# Nanobody design against an Actinomycetes ribonuclease P protein

The target was the ribonuclease P protein component from Actinomycetes.

Target sequence: MLPPAARLRRRAEFAATTRGGRRAGRGSLVVHLAPPDGDATVPRVGFAVSRAVGNAVVRNTVRRRLRHLVRDRLDTLPDGSTLVVRALPAAAERTFQELARDLDAALTAAREPRRGGPRQPGRTGMKARRSGGAS

Starting nanobody, numbered sequentially: QVQLQESGGGLVQPGGSLRLSCAASGSTDDIIAMGWYRQVPGKERELVATILVTGKTKFADSARGRFTISRGNAKNTVYLQMNNLKPEDTAVYYCWSNLFDEIGDNTWGQGTQVTVSS

Predicted starting complex, target first:
């Protein structure tokens, strides 16, 4: 079983795949919620829990708690949407109830319509061209 | 890292029933959803039914009312009960899954043939 490394390797990729969605930070969490893309019919969910949160034991605990919290909320996500939940270092010190409150606040904020929100089409214009900006 | 194994396909008369099974193994704690797609030769795969780990289900219009999807007592097994089958239901049926932390990745089974003779 190769769970820890395999589960953590896609943080940057998750952020890239939610481009064009909404981002909202509350307390110890930042969420990215993007609309459906293509033929997706069920929610897709990823977690970004970096080394800044703690050691492997701490990170795995935070990830498991967030997975549990999101699992209970899957029915509230738009069909086919993509959700990425990023844990900030403070998440390691949150109680389960505090994490739940942070998540709910962030999800609510990410669903709100925003006309004047972030509209930075690409800072400096140098998007990831090519596969990941590597040439 | 989930493997999916389908079973239960076969030949059936119009109006008959079949029950498809899909057993998931591997990193099954990461499953968000499982479900079924089908493919008629020369066409793209199309949704038949999905079930979230929460139990919420979704059906294509062609399946609604005739098919049900459920999870078995066996961990991470999903069933598709197909009733009142029609020749138009003839296709290869694929089990499918989506996992936490694998955005954009889907796992597919090998497919099982369902044939409804006219």
């Amino acid at each position: 079983m190769l769970p820890p490394a395999a589960r953590l390797r896609r943080r940057a990729e998750f952020a890239a795949t939610t481009r064009g969605g909404r981002r909202a930070g509350r307390g110890s969490l930042v969420v990215h919620l993007a609309p459906p893309d293509g033929d997706a019919t069920v929610p897709r969910v990823g977690f970004a829990v970096s080394r800044a949160v703690g050691n492997a034991v701490v990170r795995n605990t935070v990830r498991r708690r967030l997975r549990h919290l999101v699992r209970d909320r899957l029915d509230t996500l738009p069909d086919g949407s993509t959700l990425v939940v990023r844990a900030l270092p403070a998440a390691a010190e949150r109680t389960f109830q505090e994490l739940a409150r942070d998540l709910d606040a962030a999800l609510t904020a990410a669903r709100e319509p925003r006309r004047g929100g972030p509209r930075q089409p690409g800072r400096t214009g140098m998007k990831a061209r090519r596969s990941g900006g590597a040439s | 890292q989930v493997q999916l194994q389908e079973s239960g396909g076969g030949l059936v008369q119009p109006g008959g029933s079949l029950r498809l099974s899909c057993a998931a193994s591997g990193s099954t704690d990461d499953i968000i959803a499982m479900g079924w797609y089908r493919q008629v030769p020369g066409k793209e795969r199309e949704l038949v039914a999905t079930i979230l780990v929460t139990g919420k289900t979704k059906f294509a219009d062609s399946a609604r009312g005739r098919f049900t999807i459920s999870r078995g007592n066996a961990k991470n097994t999903v069933y598709l009960q197909m009733n009142n089958l029609k020749p138009e239901d003839t296709a290869v049926y694929y089990c499918w899954s989506n996992l936490f932390d694998e955005i954009g990745d889907n796992t597919w089974g090998q497919g099982t043939q369902v044939t409804v003779s006219s």

All structures and outcomes described here were computed by a model, and binding was never measured.

## Round 1: F100L/D101N

Predicted affinity decreased sharply with F100L/D101N. In the binder's CDR3, Phe100 had packed against target Val45, Phe47, Arg67, Val70 and Arg71. Asp101 had formed a salt bridge with target Arg63 and hydrogen bonds to the backbone of Val45 and Phe47. With ring and charge both gone, no reliable binding pose emerged, and neither replacement could be blamed individually.

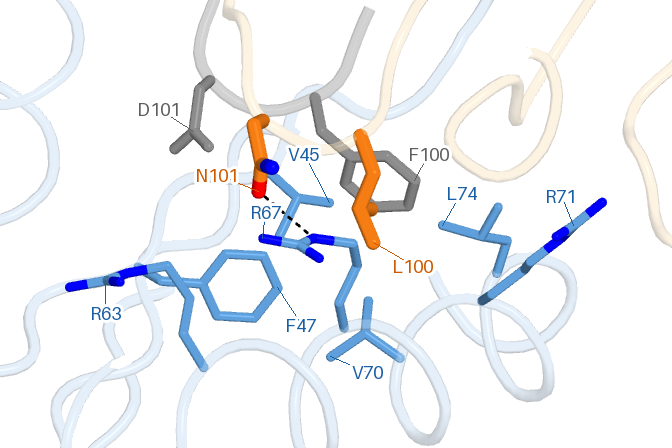
F100L/D101N near target Val45, Phe47, Arg63 and Arg67, with old side chains gray, new ones orange and target residues blue. Dashes in these pictures mark polar contacts in a single prediction; the description keeps to bonds found in a majority of the models.

## Round 2: F100Y

F100Y was predicted to be harmless, though no improvement. Tyrosine still lay against target Val45, Phe47 and Arg67, but lost Val70 and Arg71, while binder Asn98 lost its hydrogen bond to the target Pro43 backbone. Keeping an aromatic ring was apparently enough. The starting design remained the template, the best design so far.

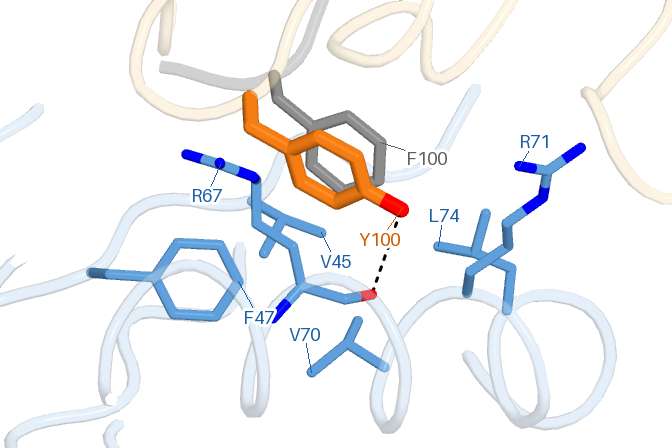
F100Y among target Val45, Phe47, Arg67, Val70 and Arg71.

## Round 3: N98F/I103Q

N98F/I103Q gave a much poorer predicted binder and was discarded. In CDR3, Phe98 traded the hydrogen bond to target Pro43 for packing against Val42 and Arg44. Ile103 had rested on target Phe14, Val45, Gly46 and Thr82, whereas polar Gln103 found no lasting partner. Binder Asp101 also lost its bond to Phe47. Vacating a hydrophobic patch was a plausible cause, though the replacements were not separated.

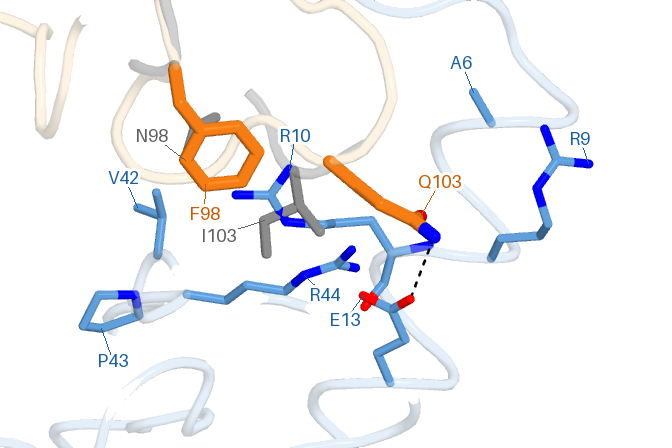
N98F/I103Q, with the old binder overlaid on the new pose, near target Glu13, Val42, Pro43 and Arg44.

## Round 4: D30Y

With D30Y, predicted affinity was essentially unchanged, and the template stood. Asp30 in CDR1 had formed a salt bridge with target Arg67, and tyrosine packed against that arginine instead. Either the charge pair contributed little or the packing made up for it.

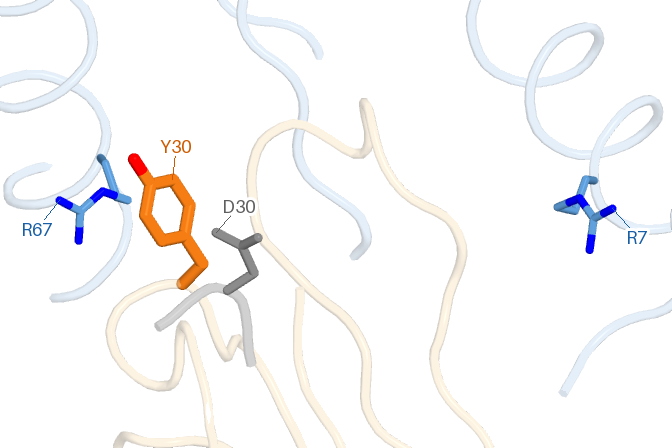
D30Y with target Arg7 and Arg67.

## Round 5: G104R

Predicted affinity increased with G104R, which entered the template. Gly104 in CDR3 had only grazed target Arg44, but arginine reached Glu13 on a target helix and packed against it. A long, positive side chain probably suited this acidic neighbor. The gain came despite the loss of two contacts, from binder Asn98 to Pro43 and from binder Ile103 to Val45.

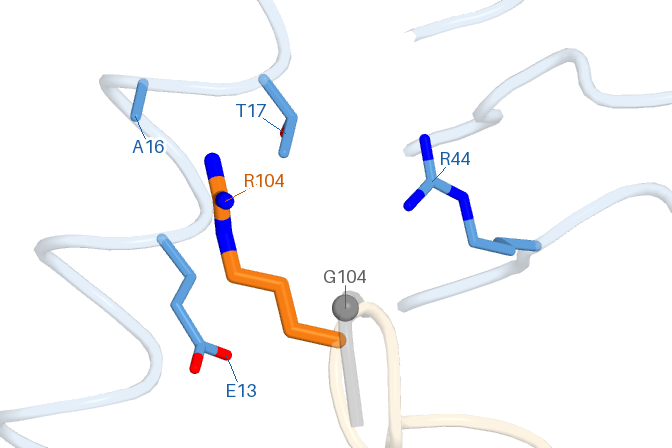
G104R near target Glu13, Thr17 and Arg44.

## Round 6: D29E/I103E

The pair D29E/I103E was predicted to be very harmful and was dropped. In CDR1, Asp29 had made a backbone hydrogen bond to target Arg71, which Glu29 scarcely reached. Ile103 had contacted target Arg44, Gly46 and Thr82, but Glu103 lay against Leu2 in a shifted pose. A charge may have been unwelcome in the hydrophobic site, although either replacement could have contributed.

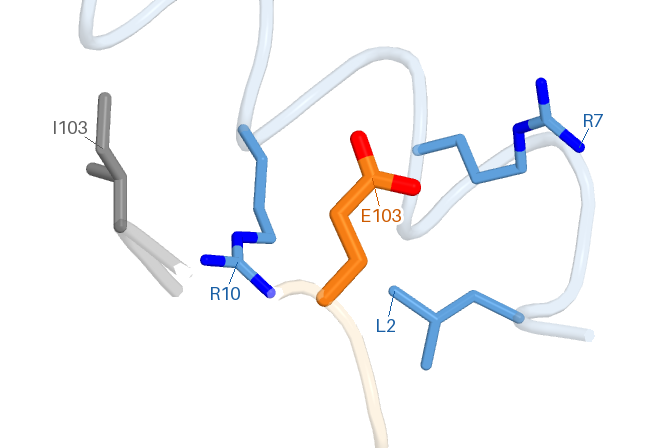
I103E, with the old binder overlaid on the new pose, near target Leu2, Arg7 and Arg10.

## Round 7: D101Y

D101Y made a far poorer predicted binder, leaving the template unchanged. Asp101 had hydrogen-bonded to target Arg10, Val45 and Phe47 and paired with Arg63. With tyrosine, the model could not place the binder with confidence. A bulky, neutral ring presumably could not substitute for a small carboxylate in this network.

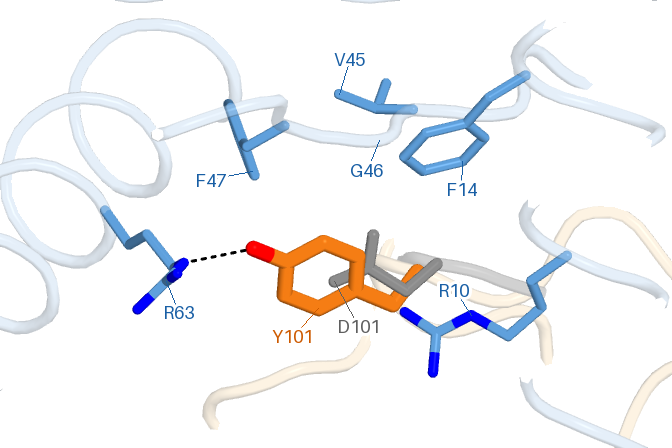
D101Y among target Arg10, Val45, Phe47 and Arg63.

## Round 8: I103L

I103L was predicted to be helpful and was carried forward. Leucine kept the backbone hydrogen bond to target Arg44 and exchanged packing on Gly46 and Thr82 for Glu13, Phe14, Arg44 and Val45. It branches farther from the backbone than isoleucine does, which probably let it fit better between the target's helix and strand.

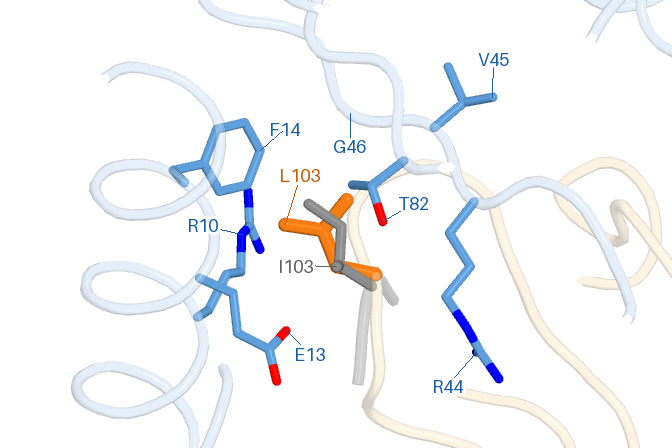
I103L among target Glu13, Phe14, Arg44, Val45, Gly46 and Thr82.

## Round 9: L103V

L103V decreased predicted affinity steeply, so the template kept leucine. Valine preserved the backbone bond to target Arg44 but packed only against Phe14, and binder Asp105 lost a salt bridge with target Arg9. Although hydrophobic, valine seemed too short to fill the site.

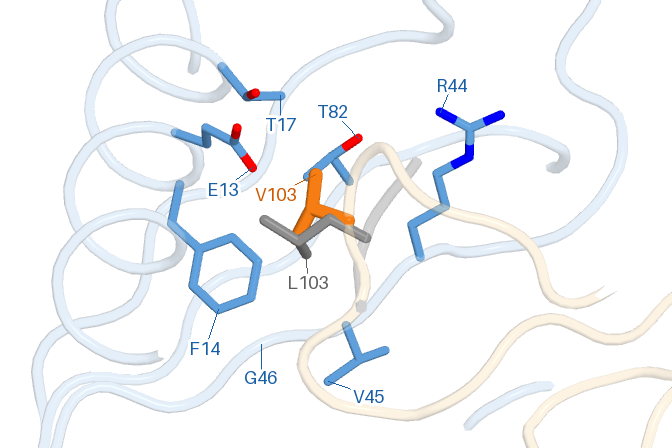
L103V near target Glu13, Phe14, Arg44 and Val45.

## Round 10: K58N/E102Q

K58N/E102Q produced a better predicted binder, which became the template. In CDR2, Lys58 had packed on target Thr41 and formed a salt bridge with Asp79, whereas Asn58 merely brushed Thr41. In CDR3, Gln102 was as peripheral as Glu102 had been. Elsewhere, binder Arg104 gained a salt bridge with target Asp37, and binder Asp101 lost its bond to Arg10. These contacts did not clearly explain the gain, and neither replacement was tested alone.

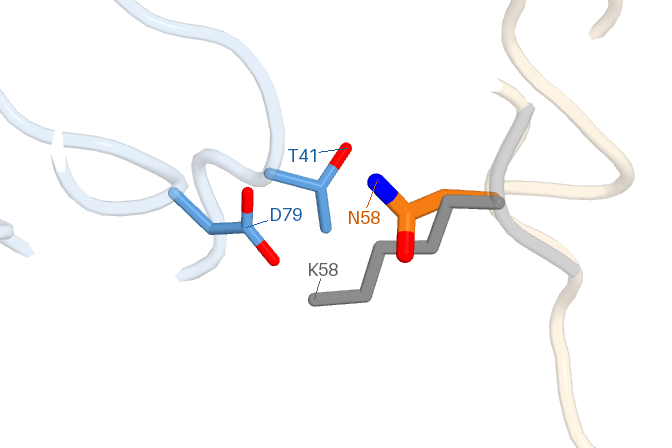
K58N beside target Thr41 and Asp79.

## Round 11: D101P

Predicted affinity fell far below the template's with D101P. Asp101 had contacted target Phe14, Val45, Phe47 and Arg63, while proline made only glancing contact with Arg10. Binder Asp29 also lost its bond to Arg71. Proline has neither a charge nor a backbone NH and restricts loop shape, which likely disrupted the pairing with the target strand. Aspartate stayed.

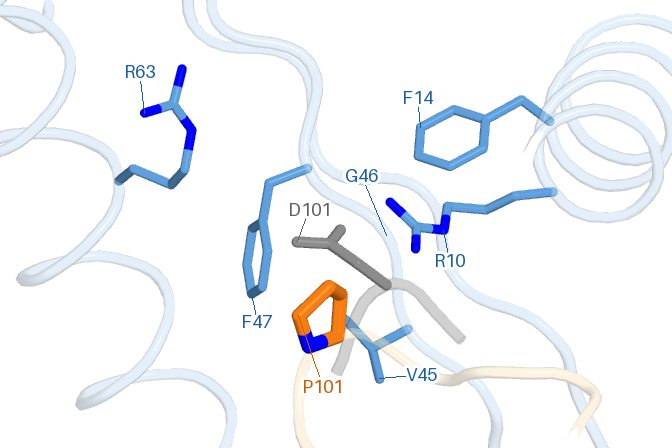
D101P near target Arg10, Phe14, Val45, Phe47 and Arg63.

## Round 12: F100L

On its own, F100L was predicted to be strongly harmful and was not kept. Leucine retained the ring's target partners except Val70. Binder Asp101 gained contacts with Arg10 and Phe47, but binder Ile32, Thr54 and Asn98 lost packing on target Val45, Leu74 and Arg44, respectively. Tyrosine had also lost Val70, without penalty, so the broad aromatic face probably mattered more than that contact.

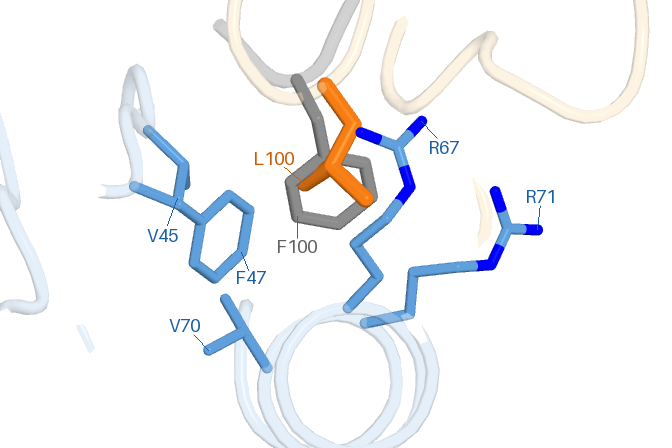
F100L among target Val45, Phe47, Arg67, Val70 and Arg71.

## Round 13: L103Q

The L103Q variant was a much poorer predicted binder than the template, which stood. Leucine had packed against target Glu13, Phe14 and Val45, but glutamine only skimmed Glu13 and Arg44. Binder Asp101 lost its salt bridge with Arg63, and binder Thr54 lost its packing on Leu74. Glutamine has ample length, so its polarity was the likely problem, as round 3 had suggested.

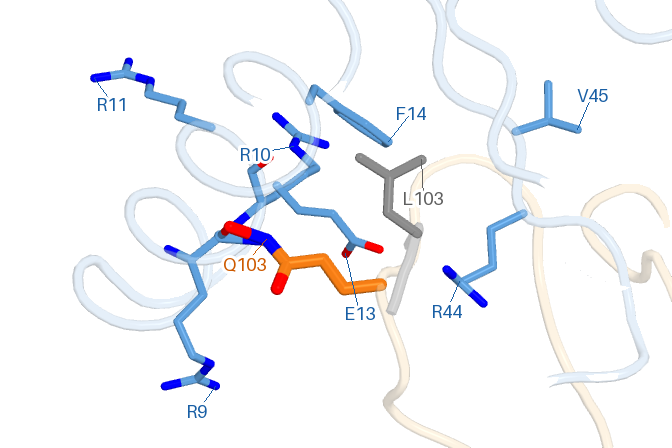
L103Q near target Glu13, Phe14, Arg44 and Val45.

## Round 14: K56N

K56N caused a large decrease in predicted affinity and was rejected. Lys56 in CDR2 had lain against target Asp75 and formed a salt bridge with Asp79. With short, neutral asparagine, no dependable pose was found. Because the template already lacked Lys58, this replacement removed the remaining salt bridge to Asp79, which may explain its severity.

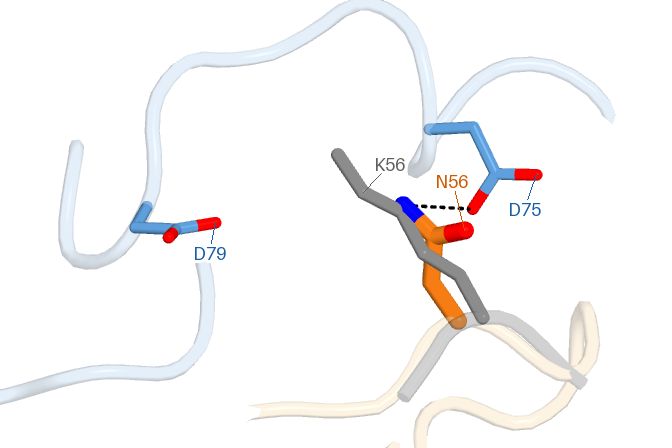
K56N beside target Asp75 and Asp79.

## Round 15: D30E

D30E was predicted to be harmless but brought no gain, so Asp30 stayed. Glutamate kept the salt bridge with target Arg67, packed against it and also paired with Arg63, while binder Asp29 gained a bridge to Arg67. The additional charge pairs did not improve the prediction, perhaps because water competes for such interactions.

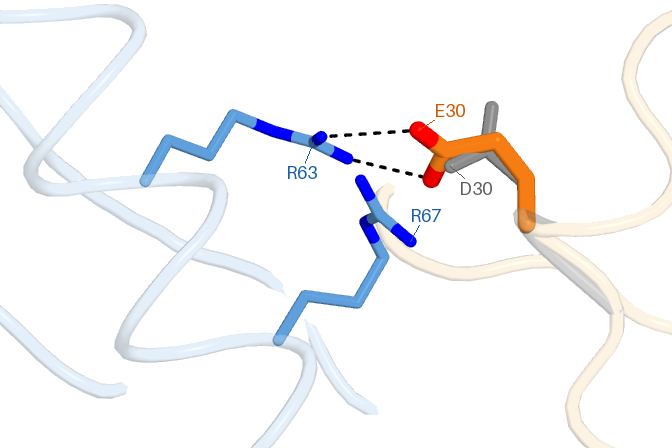
D30E with target Arg63 and Arg67.

## The final design: K58N/E102Q/I103L/G104R

The best design was the template from round 10. It was a far better predicted binder than the starting nanobody, with a confidently modelled interface.

Final sequence: QVQLQESGGGLVQPGGSLRLSCAASGSTDDIIAMGWYRQVPGKERELVATILVTGKTNFADSARGRFTISRGNAKNTVYLQMNNLKPEDTAVYYCWSNLFDQLRDNTWGQGTQVTVSS

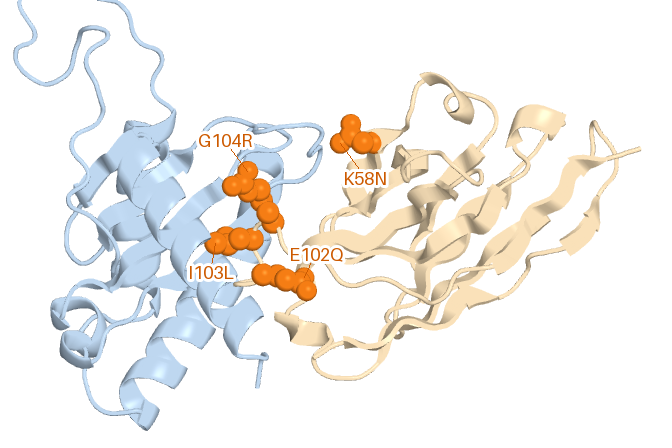
The whole final complex, with the target pale blue, the binder pale orange and side chains that differ from the start as orange spheres.

## What this target wants from a binder

The predictions favored a CDR3 anchored along the target strand from Arg44 to Phe47. Binder position 100 needed an aromatic ring, phenylalanine or tyrosine, between that strand and the Arg67 helix. Position 101 favored aspartate, which bonded to the strand's backbone and paired with Arg63. Position 103 did best with leucine against target Phe14 and Val45, and arginine improved on glycine at 104, near target Glu13 and Asp37.

In CDR2, the predictions favored lysine at 56, facing target Asp75 and Asp79, while Asn58 and CDR3's Gln102 were supported only as a pair. Position 30 accepted aspartate, glutamate or tyrosine. Binder Ile32, Ala33, Leu52 and Trp96 packed on hydrophobic target residues, including Val42 and Leu74, but were never varied.

The predictions argued against losing the ring at 100, placing tyrosine or proline at 101, putting a short or polar side chain at 103, and replacing Lys56 with asparagine.